Substitutions in a minibinder against a Ruania sulfurtransferase

The target is a rhodanese-related sulfurtransferase from Ruania, or possibly one domain of it: MAVTTGTAWDVILSARPVAPEPGSTALSVRATYQQALYERALLVDLRAEQTRRDGAVHPDLAAVTVSPQELVSWLVNNPDTRPVVLLSEDGEQAREAAETLGELGLAQVSYAVGGFHAWLQAGLPARSAA

The starting binder is a 72-residue miniprotein: SEDYSHLSKKELKKMGKKAIKKLRKKLEKAKSKKEKEIIEKQIIMAIILLLQALFNPKKIKRFVEFYLKIIQ

The predicted pose of the binder on its target:
Amino acid sequence: MAVTTGTAWDVILSARPVAPEPGSTALSVRATYQQALYERALLVDLRAEQTRRDGAVHPDLAAVTVSPQELVSWLVNNPDTRPVVLLSEDGEQAREAAETLGELGLAQVSYAVGGFHAWLQAGLPARSAA
Amino acid sequence: SEDYSHLSKKELKKMGKKAIKKLRKKLEKAKSKKEKEIIEKQIIMAIILLLQALFNPKKIKRFVEFYLKIIQ
Repeated sequence: MAVTTGTAWDVILSARPVAPEPGSTALSVRATYQQALYERALLVDLRAEQTRRDGAVHPDLAAVTVSPQELVSWLVNNPDTRPVVLLSEDGEQAREAAETLGELGLAQVSYAVGGFHAWLQAGLPARSAA
Repeated sequence: SEDYSHLSKKELKKMGKKAIKKLRKKLEKAKSKKEKEIIEKQIIMAIILLLQALFNPKKIKRFVEFYLKIIQ
């Protein structure tokens, strides 16, 4: 597998990684919506297929579905210059993944605080179940 | 043989950070492009294996075995 230059992987491979600032990986669901709507970030849904059947973000946001354990492999195989925003059911899995990657030096990975649950409570565009 | 499934997520993250820190120090000292590419691939593998271990307990053993090779 080849690593391309000029991407977030160049930051990870740096000899001097930048430590994340406190809270720098957190985005509100409203900020997440804006980033995805204007194609400034790639929205990645970490939820299992069964939980997505109960609802998903609106398909116009072009979210991709990747399990948490396959996230890094997917990113390596699907290079993108945009920041990544992770979505989970209640925000906790996404927070753990984004914070871990940030602590390891992977810049441009954030998570949606409160996850899909908060997305629905905010009334943001969603595909309903069925 | 060894069963590492009892390792907490906190312990796994600490191991991953230690391995990556060591690999980055090696990367700073690497002189050839080929040597740098090898170390870069090791860093990526450390990240892949760590995330797999964090979200799938069945993958912890492979991560620990990788970690031990790096730290020695």

The site on the target includes the helical stretches V11 to L13, P68 to V76 and Q93 to L104, with loop residues such as M1, S14 and A15. Much of it is nonpolar, but it also carries the acidic E96 and E103. The binder meets it with its first and second helices.

All structures and outcomes here come from computation, with no assay behind them. Each mutant is compared with the baseline, the best design so far, and its substitutions carry forward only if it does better.

If we make I48Y in the binder's second helix, do we lose affinity? Yes, predicted affinity falls. Isoleucine and tyrosine both rest on target V72, so the larger ring finds no new partner. Elsewhere, binder K41 reaches target M1 while binder K13 leaves target T100, suggesting that the extra bulk shifts the fit.

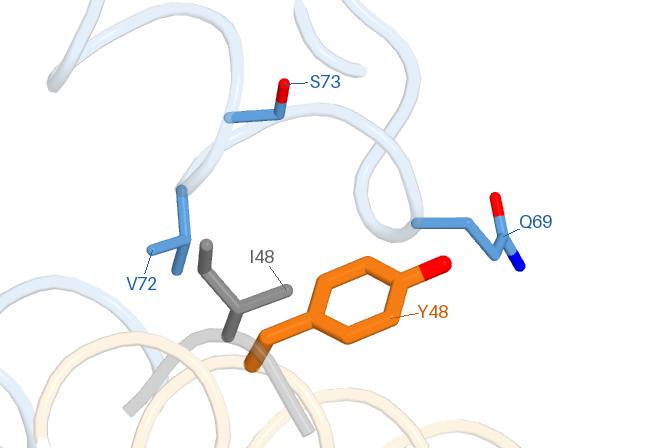
I48Y beside target Q69, V72 and S73, with the old side chain gray, the new one orange and target residues blue. These views use one predicted model apiece and draw its polar contacts as dashes; some don't hold up in repeat predictions, and the text doesn't count them.

How does L27Y, in the first helix, change binding? It leaves predicted binding about as it is. Leucine lies against target L13, whereas tyrosine only grazes it. That contact seems to contribute little, and the baseline keeps its leucine.

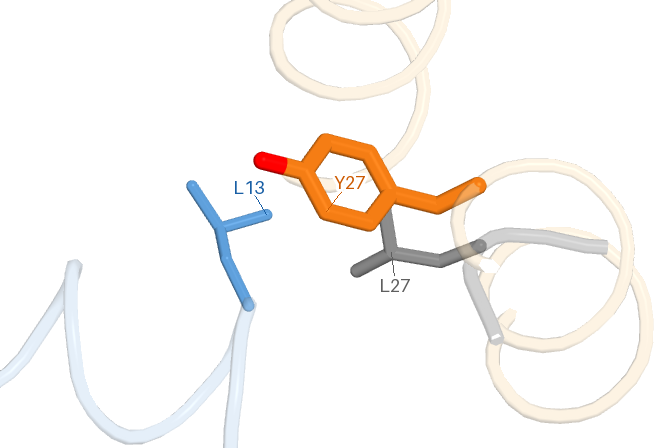
L27Y with target L13.

What is the expected affinity change for E28I with Q52L? A decrease. Binder position 28 still touches target A15, and position 52 still touches target Q69. Binder L54 picks up target E96, but binder K13 loses target T100 and binder L51 loses target V72. Leucine may be a poor partner for the polar Q69, though we cannot separate the two substitutions.

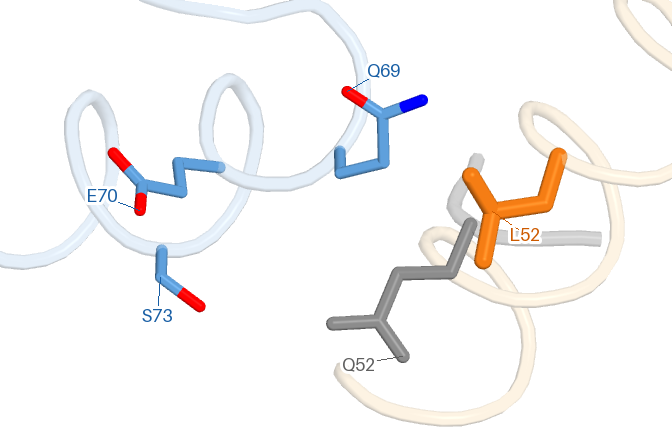
Q52L with target Q69, E70 and S73.

Does E40L with I44F, both in the second helix, favour or disfavour binding? The pair strongly disfavours it in the prediction. Leucine keeps the glutamate's contact with target L13. Binder I44 only brushes target L13 and V76, while phenylalanine presses on target W9 and V76. Meanwhile binder I47 loses target I12 and binder K13 loses target T100, so the ring may be displacing its neighbours.

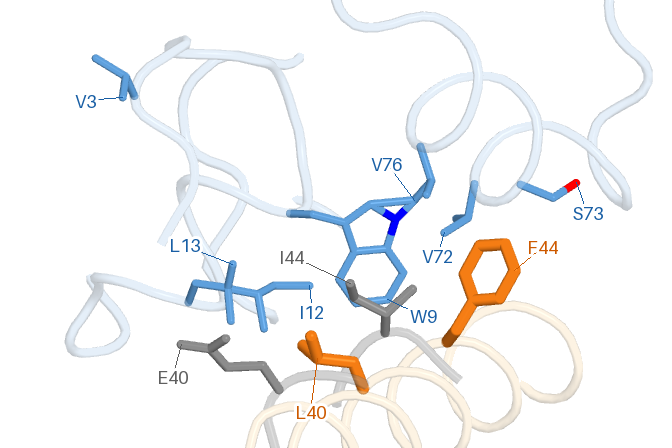
I44F and E40L with target V3, W9, I12, L13, V72, S73 and V76.

Does the mutant with E28H and F55Y outperform the baseline? No, they are predicted to perform alike. Histidine largely lets go of target A15. Binder F55 covers target P68, Q93, E96 and A97, whereas tyrosine lies on P68 and Q69. Binder I48 gains target S73, and binder L54 loses target T100. These changes may be minor or may cancel, and neither substitution is kept.

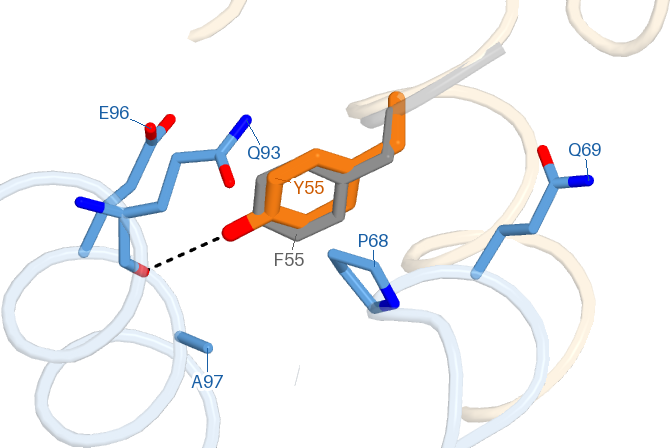
F55Y with target P68, Q69, Q93, E96 and A97.

Would I44F alone make the binder worse or better? Far worse, by prediction. Where isoleucine makes only glancing contact, phenylalanine meets target V3, W9, L13 and V76, so the contacts do not explain the loss. The ring may simply crowd this spot. It is costly enough that it could account for the earlier drop with E40L.

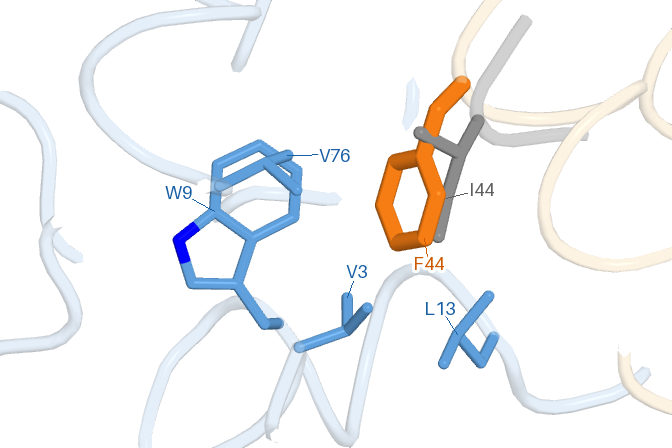
I44F with target V3, W9, L13 and V76.

If we make E40S, do we lose affinity? No, predicted affinity is kept. Glutamate rests against target L13, and the short serine hardly reaches it. Shedding the charge might offset the lost packing, or neither may matter much. The baseline is unchanged.

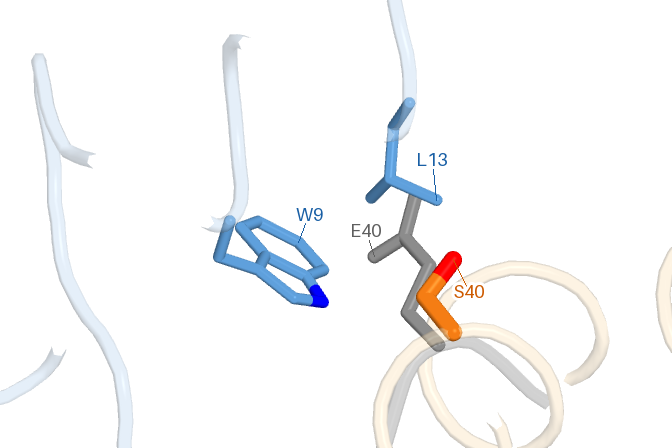
E40S with target W9 and L13.

What does K17Y with K41M do to binding? It makes little predicted difference. In the binder's first helix, K17 forms a salt bridge with target E103. Tyrosine trades that for a hydrogen bond to E103 and also touches target L104. In the second helix, methionine reaches target M1, where lysine has no lasting contact, but binder I47 loses target I12. Gains and losses may balance, and neither substitution is kept.

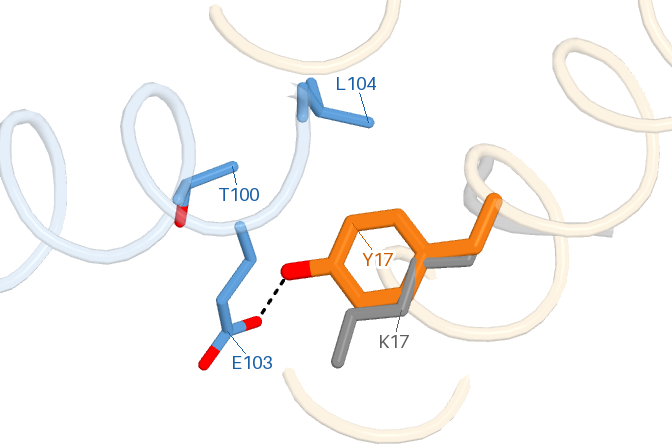
K17Y with target T100, E103 and L104.

What affinity change do we expect from E28Y with L50Y? A large decrease. In the baseline, binder E28 touches target A15, and binder L50, in the second helix, skims target T100 and L104. The mutant has no reliable predicted placement, so we have no new contacts to read. A ring at 50 may be too big, but either substitution could be responsible.

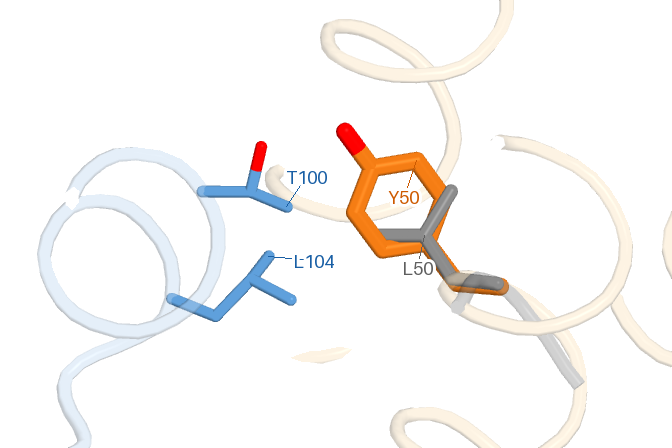
L50Y with target T100 and L104.

Does L50F with F55H help or hinder binding? It is predicted to hinder it greatly, and again the complex cannot be modelled with confidence. This mutant puts a ring near target T100 and L104, and swaps the phenylalanine over target P68 and A97 for a smaller, more polar histidine. Crowding and lost nonpolar packing are both plausible causes.

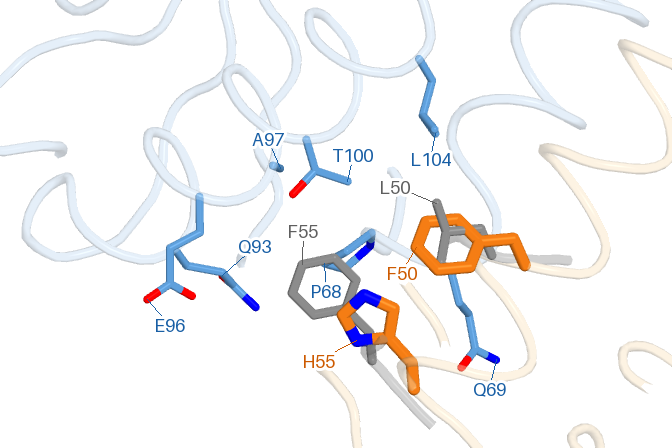
F55H and L50F with target P68, Q69, Q93, E96, A97, T100 and L104.

Does L51R with F55Y bind better than the baseline? No, it is predicted to do far worse, with no trustworthy bound arrangement. Binder L51 sits among target L71, V72, T100 and L101, a mostly nonpolar pocket where burying a charge should be costly. Since F55Y was tolerated alongside E28H, arginine is the likelier cause.

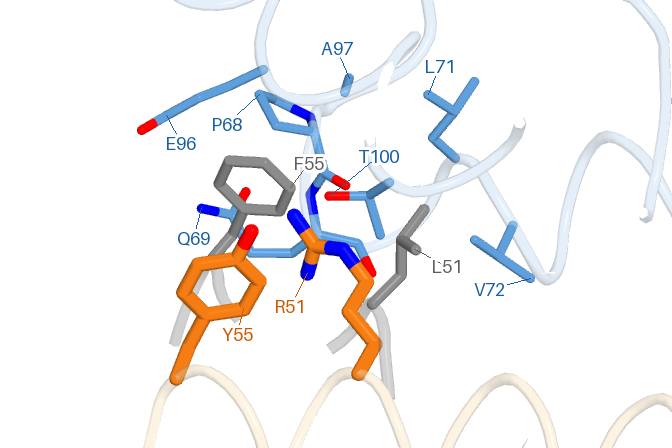
L51R and F55Y with target P68, Q69, L71, V72, E96, A97 and T100.

Suppose we make K17H: is the binder worse or better? Neither, in the prediction. Histidine gives up the salt bridge but lies against target E103 and L104, while binder K13 loses target T100. As with tyrosine, the bridge looks replaceable. The baseline keeps its lysine.

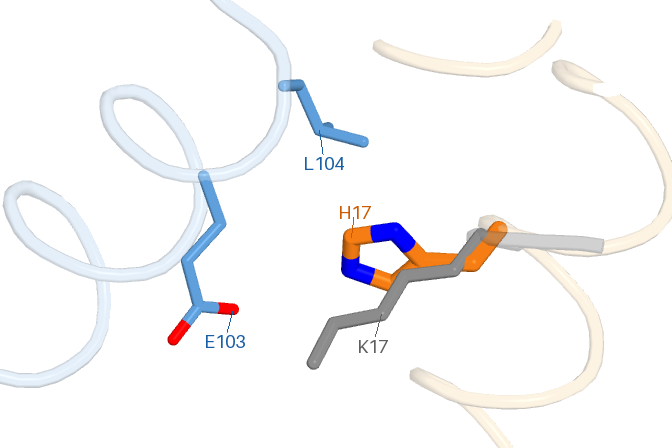
K17H with target E103 and L104.

If we make L54Y and F55M, do we lose affinity? Yes, predicted affinity falls sharply, and the binder's placement becomes uncertain. In the baseline, L54 rests on target T100, and F55 spreads over target P68, Q93, E96 and A97. Added bulk at 54 or the loss of the flat ring at 55 could each spoil that fit.

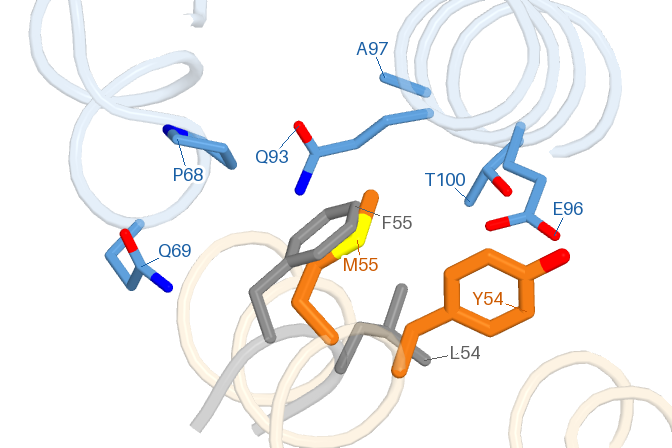
F55M and L54Y with target P68, Q69, Q93, E96, A97 and T100.

How does L51E change binding? It severely erodes predicted binding, leaving no dependable model of the complex. This single substitution aims a carboxylate at the pocket formed by target L71, V72, T100 and L101. Together with the arginine mutant, it suggests that this pocket rejects a charge of either sign.

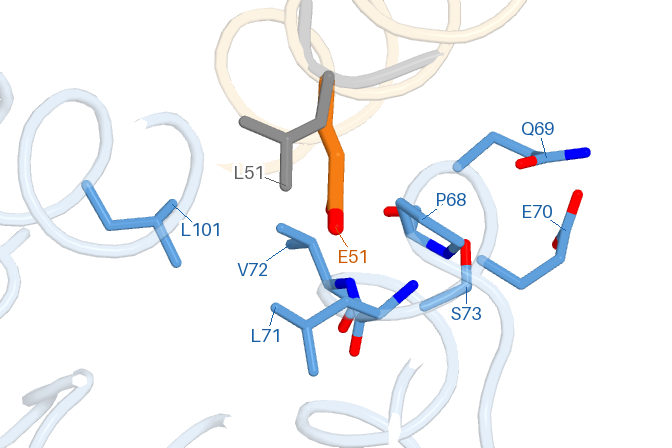
L51E, laid onto the earlier design's pose, with target P68, Q69, E70, L71, V72, S73 and L101.

What is the expected affinity change for I38R with E40Q? An increase. Binder position 38, in the second helix, has no lasting target contact as either residue. Glutamine at 40 keeps the packing on target L13 and adds a hydrogen bond to its backbone, while binder I48 gains target S73. An amide can donate to a backbone carbonyl, which a carboxylate cannot. That is a plausible reason, but neither substitution is tested alone. Both enter the baseline.

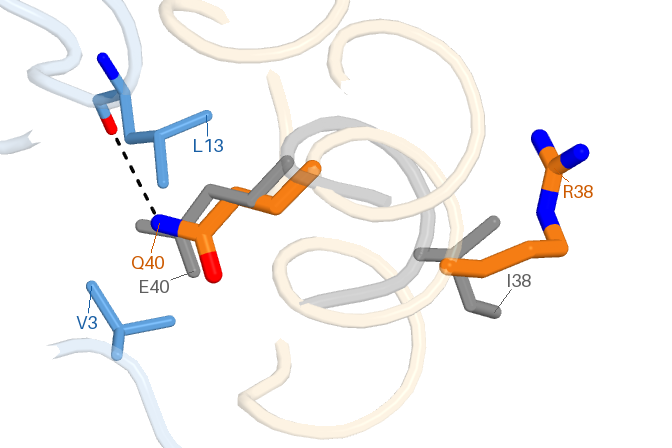
E40Q and I38R with target V3 and L13.

Does L51M favour or disfavour binding? It favours predicted binding. In the current baseline, L51 touches target L71, V72 and L101. Methionine gives up L71, keeps V72 and L101, and reaches A97 and T100, although binder R24 loses a hydrogen bond to the backbone of target S14. A longer, flexible, uncharged side chain seems to fill this pocket better. L51M joins the baseline.

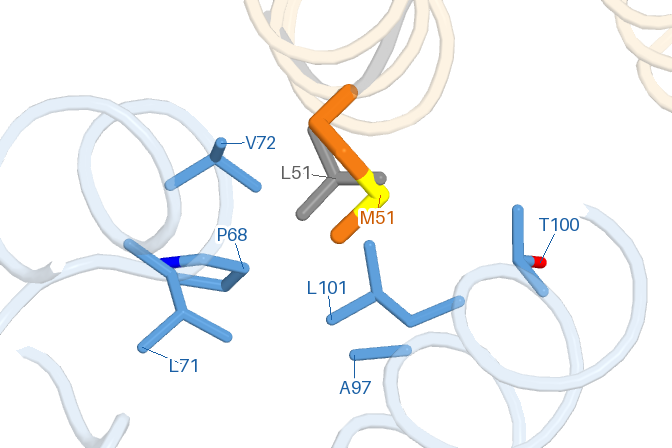
L51M with target P68, L71, V72, A97, T100 and L101.

Does the mutant with L50Y and L54I outperform the baseline? No, its predicted binding is far weaker. Binder L50 now rests on target L104, and tyrosine adds T100. Isoleucine at 54, however, leaves T100 and only grazes target E96. Binder R24 regains its hydrogen bond to target S14, but binder I43 loses target L13. The ring may be displacing its neighbour, although either substitution could be at fault. Neither is kept.

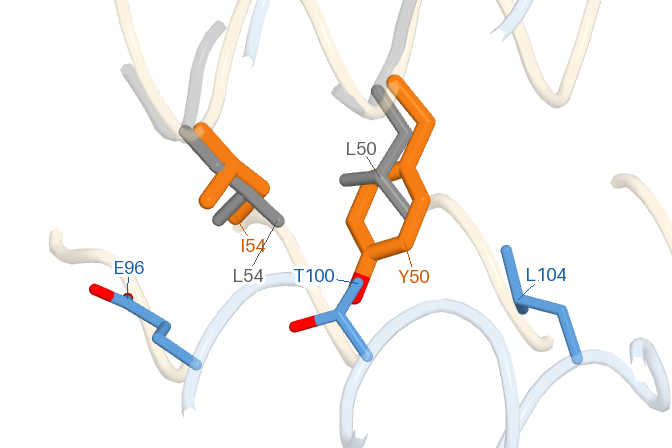
L50Y and L54I with target E96, T100 and L104.

The best design carries I38R, E40Q and L51M, has a confidently modelled interface, and is predicted to bind far better than the starting binder: SEDYSHLSKKELKKMGKKAIKKLRKKLEKAKSKKEKERIQKQIIMAIILLMQALFNPKKIKRFVEFYLKIIQ

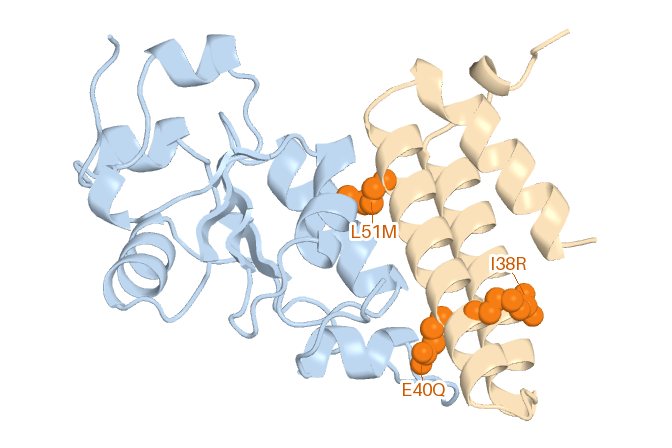
The whole final complex, with the target pale blue, the binder pale orange and the side chains that differ from the start as orange spheres.

So what does this target want? The predictions favour a nonpolar face on the binder's second helix, with I47 against target I12, V72 and L104, and position 51 in the pocket by target V72 and L101. Methionine does best at 51, and charges are to be avoided there. Around this core, the predictions favour isoleucine over the aromatics tried at 44 and 48, leucine at 50 and 54, and phenylalanine or perhaps tyrosine at 55, over target P68. Every mutant with a ring at 50 fares much worse, though always with a second substitution.

At the rim, the predictions favour glutamine at binder position 40, bonded to the backbone of target L13 and tested only together with R38. Binder R24 bonds to the backbone of target I12 and L104, and binder K9 and K17 pair with target E96 and E103, although 17 also accepts histidine or tyrosine. Overall, the predictions favour well-fitted nonpolar side chains in the centre and polar partners at the edge, without buried charge or extra bulk.